Redesigning a nanobody against a fungal cupin protein

The target was a cupin type-2 domain-containing protein from Dothideomycetes: MSAATTDPSKQGVVRTILNRLPIPALPGWESRTVLLDYPPSTTAPPHTHPVSGVNYIIHGHVISQWENGEEEVYGPGEVFLDHAEKVHTVVRNPSETERLLVVVNYVIPVGVANVNFPE

The starting nanobody, numbered sequentially along its chain: QVQLQESGGGLVQAGGSLRLSCAASERSFSILSYGWFRQGPGKEREFAAAIIWDIGYTYYADSVKGRFTISRDNDKNTVYLQMNSLKPDDTAVYYCAAAYGARSSLFKQLDFWNYWGQGTQVTVSS

All structures and outcomes here were predicted by computer, and none has been tested in the laboratory.

Round 1. The starting nanobody was the first template, meaning the best design so far. It received the replacements L32A, I52A and G101I, and the predicted effect was negative. In the template, L32 in CDR1 rested against target P76, I52 in CDR2 lay against target H61 and V73, and G101 in CDR3 only grazed target E78. The variant could not be placed reliably on the target. The short alanines may have given up useful hydrophobic contact, though the bulkier residue at 101 could also have been responsible.

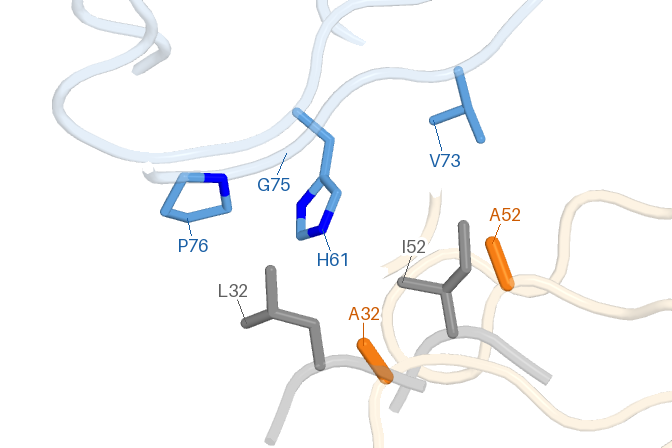
I52A and L32A near target H61, V73, G75 and P76, with old side chains gray, new ones orange and target residues blue. Throughout, dashed lines are the polar contacts of just the one model drawn; a bond that most other predictions lack is treated as absent in the text.

Round 2. D54T and G101Y together brought a predicted loss. Binder D54, in CDR2, had been at the edge of target H61, and G101 at the edge of target E78. No dependable complex emerged, and such faint original contacts did little to explain why. The template stayed as it was.

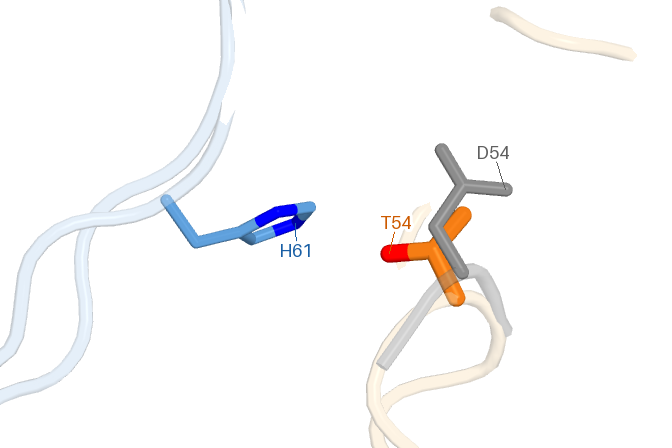
D54T beside target H61.

Round 3. G101R alone gave a predicted gain and became the new template. Arginine might be expected to suit the acidic target E78, yet here it only brushed that residue, as glycine had. Elsewhere, binder L32 drew back from target P76, and binder S105 exchanged its hydrogen bond to target E72 for simple contact. Charge attraction may have helped, but no new bond accounted for the result.

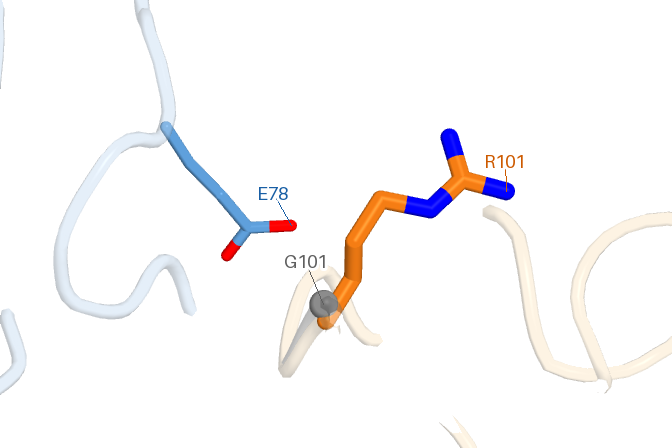
G101R beside target E78.

Round 4. With R103M in CDR3, the prediction was essentially unchanged, and the template was kept. Methionine, like arginine, lay against target Y74 and made a backbone hydrogen bond to target E78, while binder S105 lost touch with target E72. This suggested that a long, flexible side chain could serve at 103 without a positive charge.

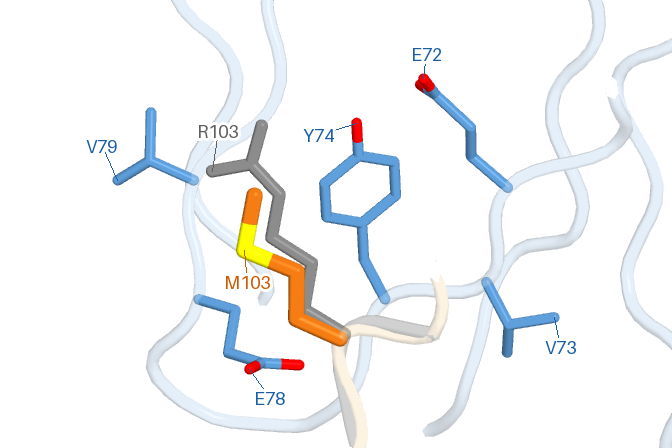
R103M among target E72, V73, Y74, E78 and V79.

Round 5. The predicted effect of I52L with I55L, both in CDR2, was negative. Binder L55 kept isoleucine's contacts with target H61 and P94, but L52 held only target V73 and let go of H61. Binder S104 also lost its contact and hydrogen bonds with V73. In return, binder L32 settled against target G75 and P76, and binder R103 formed a salt bridge with target E72. These additions apparently did not make up for the weaker hold around V73, and both replacements were dropped.

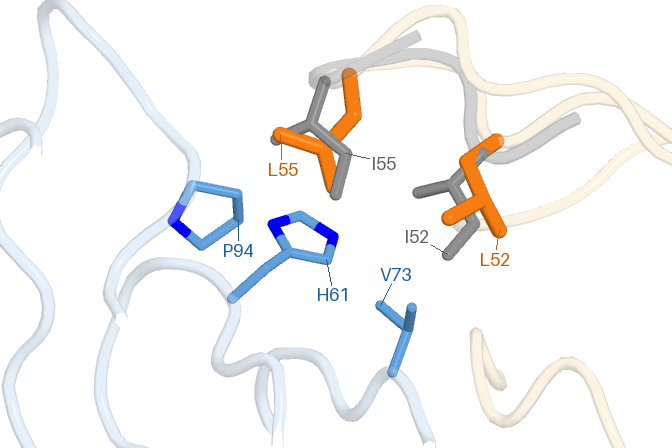
I55L and I52L near target H61, V73 and P94.

Round 6. Three CDR3 replacements, R101N, S104R and S105D, produced a predicted loss. Binder N101 gained a hydrogen bond to target E78. R104 gave up serine's bonds with target V73 for a salt bridge to target E70 and a hydrogen bond to the backbone of target E71. Binder D54 and R103 picked up contacts with target H61 and E78, respectively, but D105 lost serine's contact with target E72. Repulsion between that aspartate and E72 was a plausible cause, though it was not tested separately. The template stood.

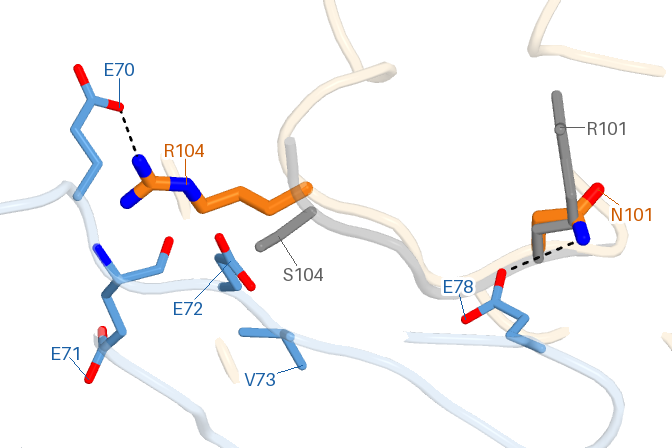
S104R and R101N near target E70, E71, E72, V73 and E78.

Round 7. I55P on its own caused a large predicted loss. Binder I55 had nestled against target H61 and P94, and with proline the nanobody had no well-defined position. Proline has less reach, lacks a backbone NH and restricts the chain, so it may have both removed contact and distorted CDR2. Isoleucine stayed.

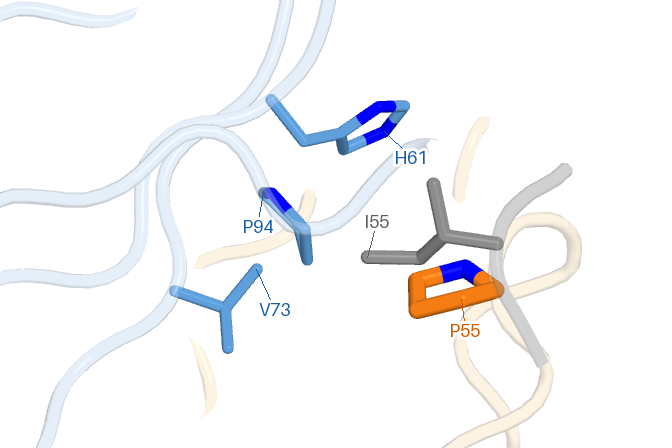
I55P near target H61, V73 and P94.

Round 8. For I55L, Y57I and S104M, the predicted effect was negative. Binder L55 again preserved the contacts with target H61 and P94. In the same loop, however, I57 no longer reached target I63 and V73, which tyrosine had covered. M104 leaned on target E71 and E72 without serine's hydrogen bonds to V73. Binder L32 and D54 gained contacts, while I52 and S105 lost some. The weakened grip on V73 offered a likely explanation, and none of the replacements was kept.

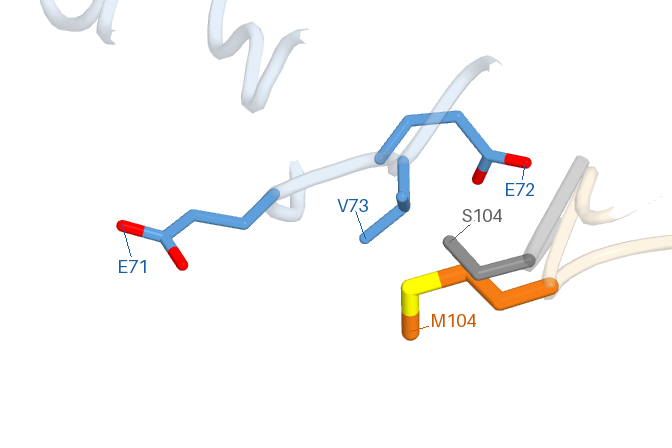
S104M near target E71, E72 and V73.

Round 9. R101G and N114D made no appreciable difference to the prediction, so the template retained R101 and N114. Either residue at binder position 101 only skimmed target E78, and position 114, in CDR3, made no lasting target contact before or after. Undoing the replacement from round 3 might have been expected to cost something. Either N114D compensated, or arginine's advantage was not robust.

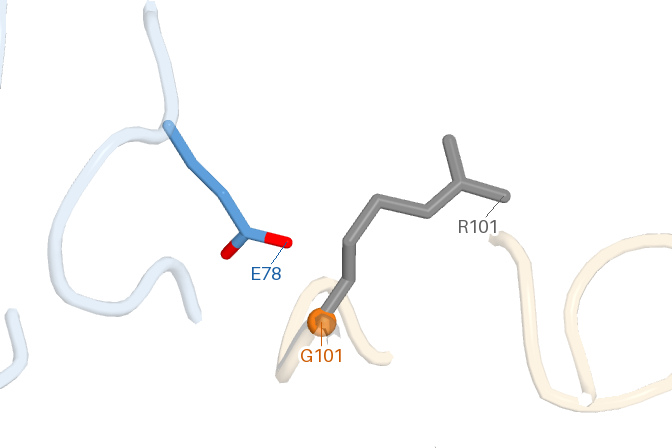
R101G beside target E78.

Round 10. A predicted loss followed L32Q and Y57D, and the template was unchanged. Binder L32 had been only marginally in touch with target P76, whereas Y57 had covered target I63 and V73. The variant's placement was uncertain. A short, charged aspartate seemed a poor partner for those hydrophobic side chains, although the glutamine may have contributed.

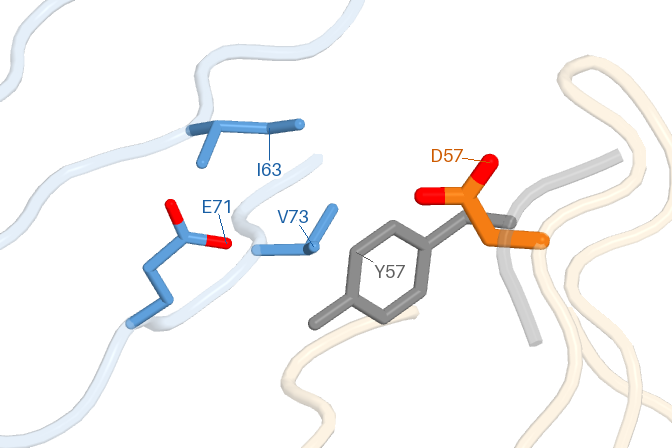
Y57D near target I63, E71 and V73.

Round 11. Y57Q was tried alone, and its predicted effect was strongly negative. The contact of binder Y57 with target I63 and V73 gave way to a complex that could not be modelled with confidence. Taken with the isoleucine and aspartate variants, this suggested that the patch needed a broad aromatic ring. Tyrosine remained.

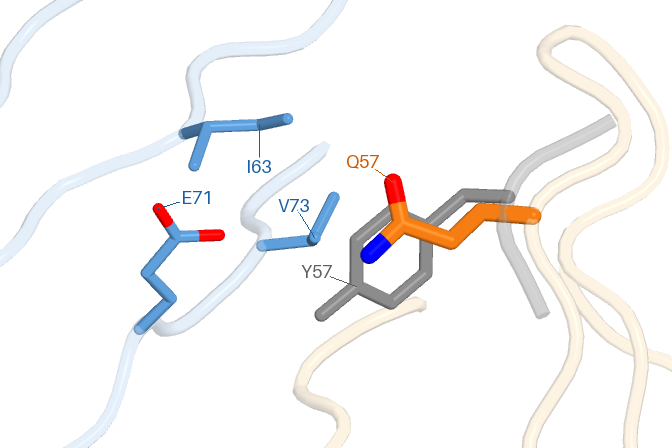
Y57Q near target I63, E71 and V73.

Round 12. Combining L32I, D54F and I55M led to a large predicted loss, and all three were discarded. Binder L32 and D54 had been on the fringes of target P76 and H61, respectively, while I55 had sat against target H61 and P94. No reliable arrangement was found for the variant. Phenylalanine and methionine may have crowded the area around H61, but the cause could not be assigned.

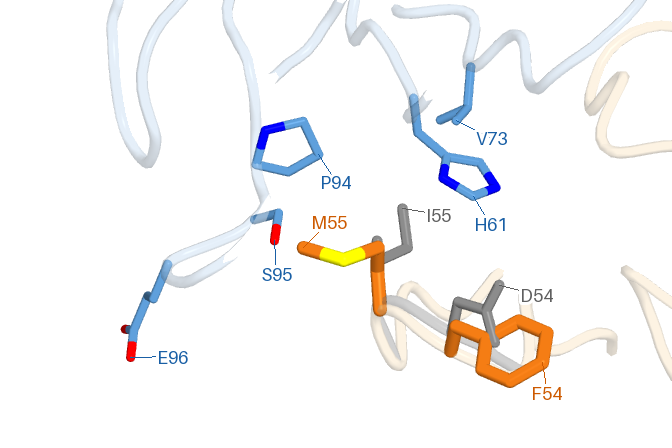
I55M and D54F near target H61, V73, P94, S95 and E96, with the variant laid onto the earlier design's pose.

Round 13. D54E, R103M and S104R yielded a predicted gain, and all three entered the template. The longer binder E54 made fuller contact with target H61, despite approaching the like charge of target E98. M103 kept the interactions with target Y74 and E78, while binder S105 slipped off target E72. R104 reached target E70 and E71 as in round 6, but this time it also preserved the contact and backbone-to-backbone hydrogen bond with target V73. Adding a salt bridge while keeping that hold may have helped, though the credit belonged to the combination.

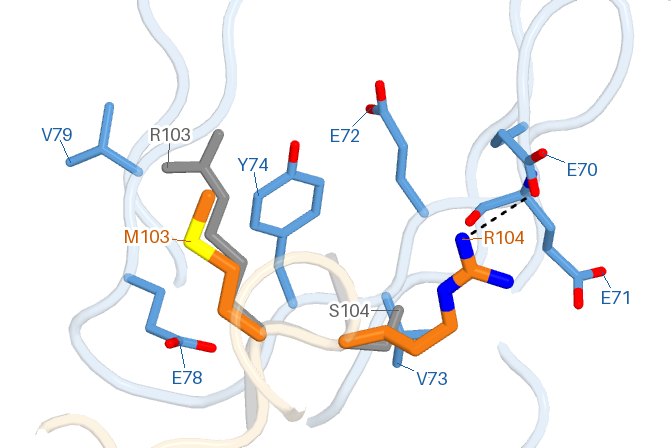
S104R and R103M among target E70, E71, E72, V73, Y74, E78 and V79.

Round 14. The single replacement I55Y had a strongly negative predicted effect and was set aside. Where binder I55 had fitted against target H61 and P94, tyrosine left the nanobody without a credible placement. Since leucine had preserved those contacts and proline had not, the site appeared to suit a medium-sized, branched aliphatic side chain.

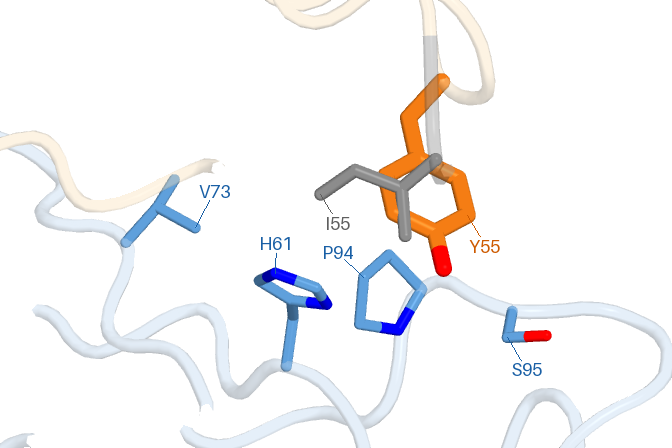
I55Y near target H61, V73, P94 and S95.

Round 15. For I52V with G56V in CDR2, the predicted effect was positive, and both were carried forward. The smaller binder V52 only grazed target H61 and V73, and position 56 had no steady contact before or after. Binder L32 now met target G75, and M103 met target E72. Binder R104 traded its hold on V73 for a backbone hydrogen bond to E72. The benefit may have come from a slight reseating of the loops, and it showed that the bond to V73 was not indispensable.

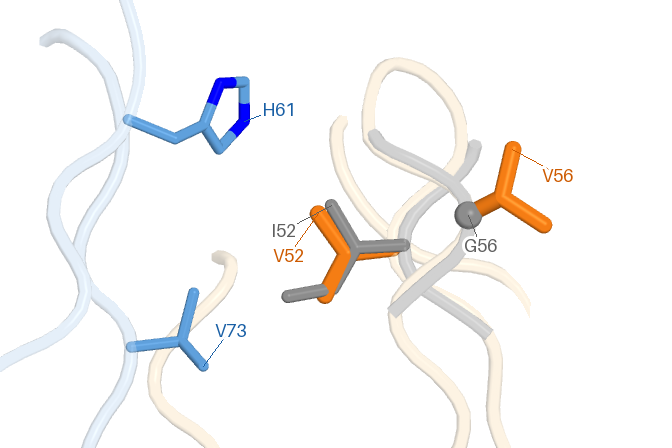
I52V and G56V near target H61 and V73.

Round 16. V52I, R101G and M103F resulted in a large predicted loss, leaving the template in place. By then, binder R101 had formed a salt bridge with target E78, M103 lay against target E72 and Y74, and V52 lightly touched target H61 and V73. The variant had no trustworthy position. Glycine could not make the salt bridge, and a rigid phenylalanine may have fitted poorly, but the restored isoleucine could not be excluded as a cause.

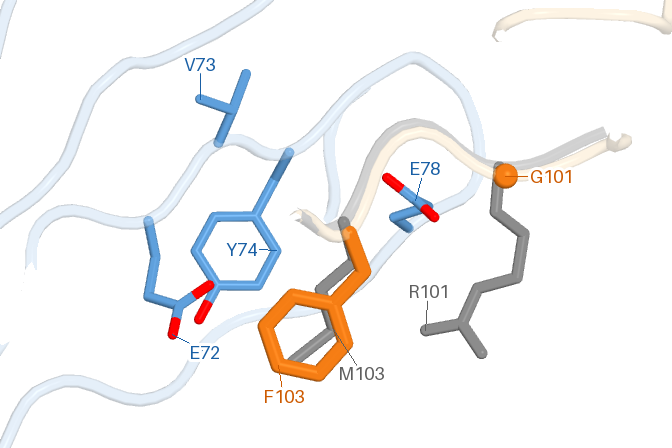
M103F and R101G near target E72, V73, Y74 and E78.

Round 17. F29S in CDR1, with A99S and Y100R in CDR3, delivered a predicted gain and gave a new template. None of these binder positions made steady contact with the target before or after, so the contacts did not explain the result. Altered loop shape was one possibility, and added positive charge toward an acidic surface was another.

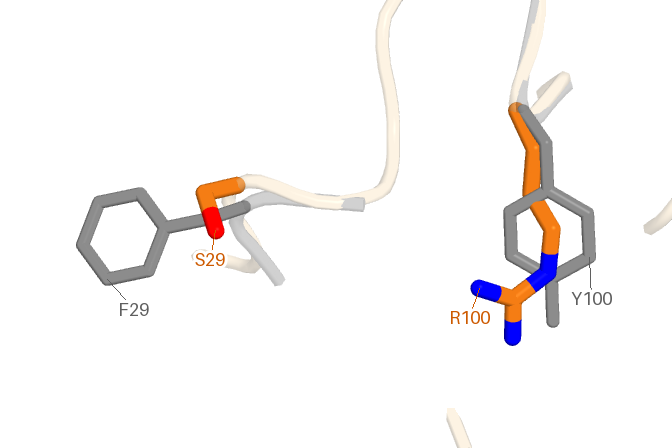
F29S and Y100R, with no target residue close enough to be drawn.

Round 18. With A102F and R104F in CDR3, the predicted loss was large, and the template was retained. Binder A102 had made a backbone hydrogen bond to target E78, and R104 had engaged target E70, E71 and E72. The variant could not be positioned with any certainty. Phenylalanine at 104 could not form arginine's salt bridge, and a ring at 102 may have crowded the backbone's approach.

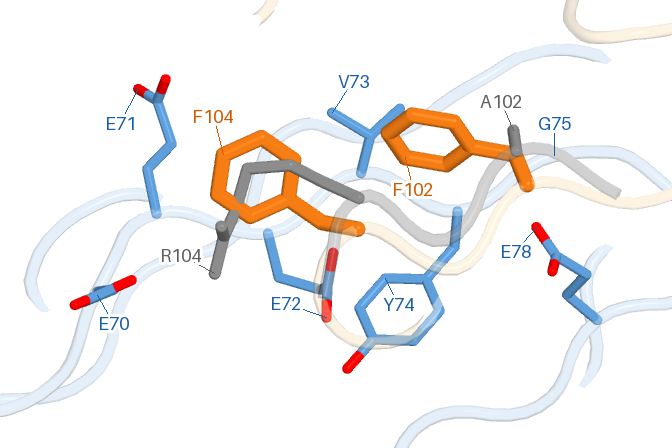
A102F and R104F near target E70 to G75 and E78, with the variant laid onto the earlier design's pose.

The best design overall came from round 17. It carried F29S, I52V, D54E, G56V, A99S, Y100R, G101R, R103M and S104R, and showed a large predicted gain over the start, with a confidently modelled interface.

Its sequence was: QVQLQESGGGLVQAGGSLRLSCAASERSSSILSYGWFRQGPGKEREFAAAIVWEIVYTYYADSVKGRFTISRDNDKNTVYLQMNSLKPDDTAVYYCAASRRAMRSLFKQLDFWNYWGQGTQVTVSS

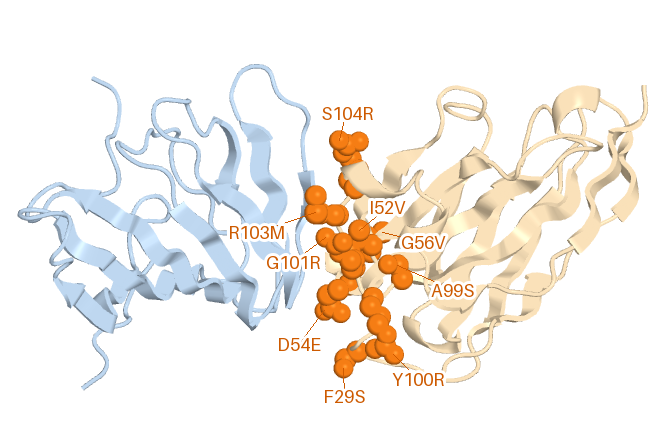
The whole final complex, with the target pale blue, the binder pale orange and side chains that differ from the start as orange spheres.

For this target, the predictions favored a binder whose CDR2 covered a largely hydrophobic patch. The clearest preferences were isoleucine at binder position 55, against target H61 and P94, and tyrosine at 57, across target I63 and V73 with a hydrogen bond to target E71 in the final model. Binder E54 against target H61, the valines at 52 and 56, and L32 against target G75 and P76 completed the favored set, though none was tested alone.

Along the target's acidic stretch, the predictions favored a CDR3 that combined positive charges with backbone hydrogen bonds. Binder R101 paired with target E78, and binder R104 with target E70. A small alanine at 102 and a flexible methionine at 103 bonded to E78 through the backbone, with the methionine also resting on target E72 and Y74. Binder S105 supplied hydrogen bonds to E72.

The predictions argued most directly against proline or tyrosine at binder position 55 and glutamine at 57. On weaker evidence, drawn from combined replacements, they also disfavored isoleucine or aspartate at 57, aspartate at 105, and bulky aromatic rings at 54 or anywhere from 101 to 104.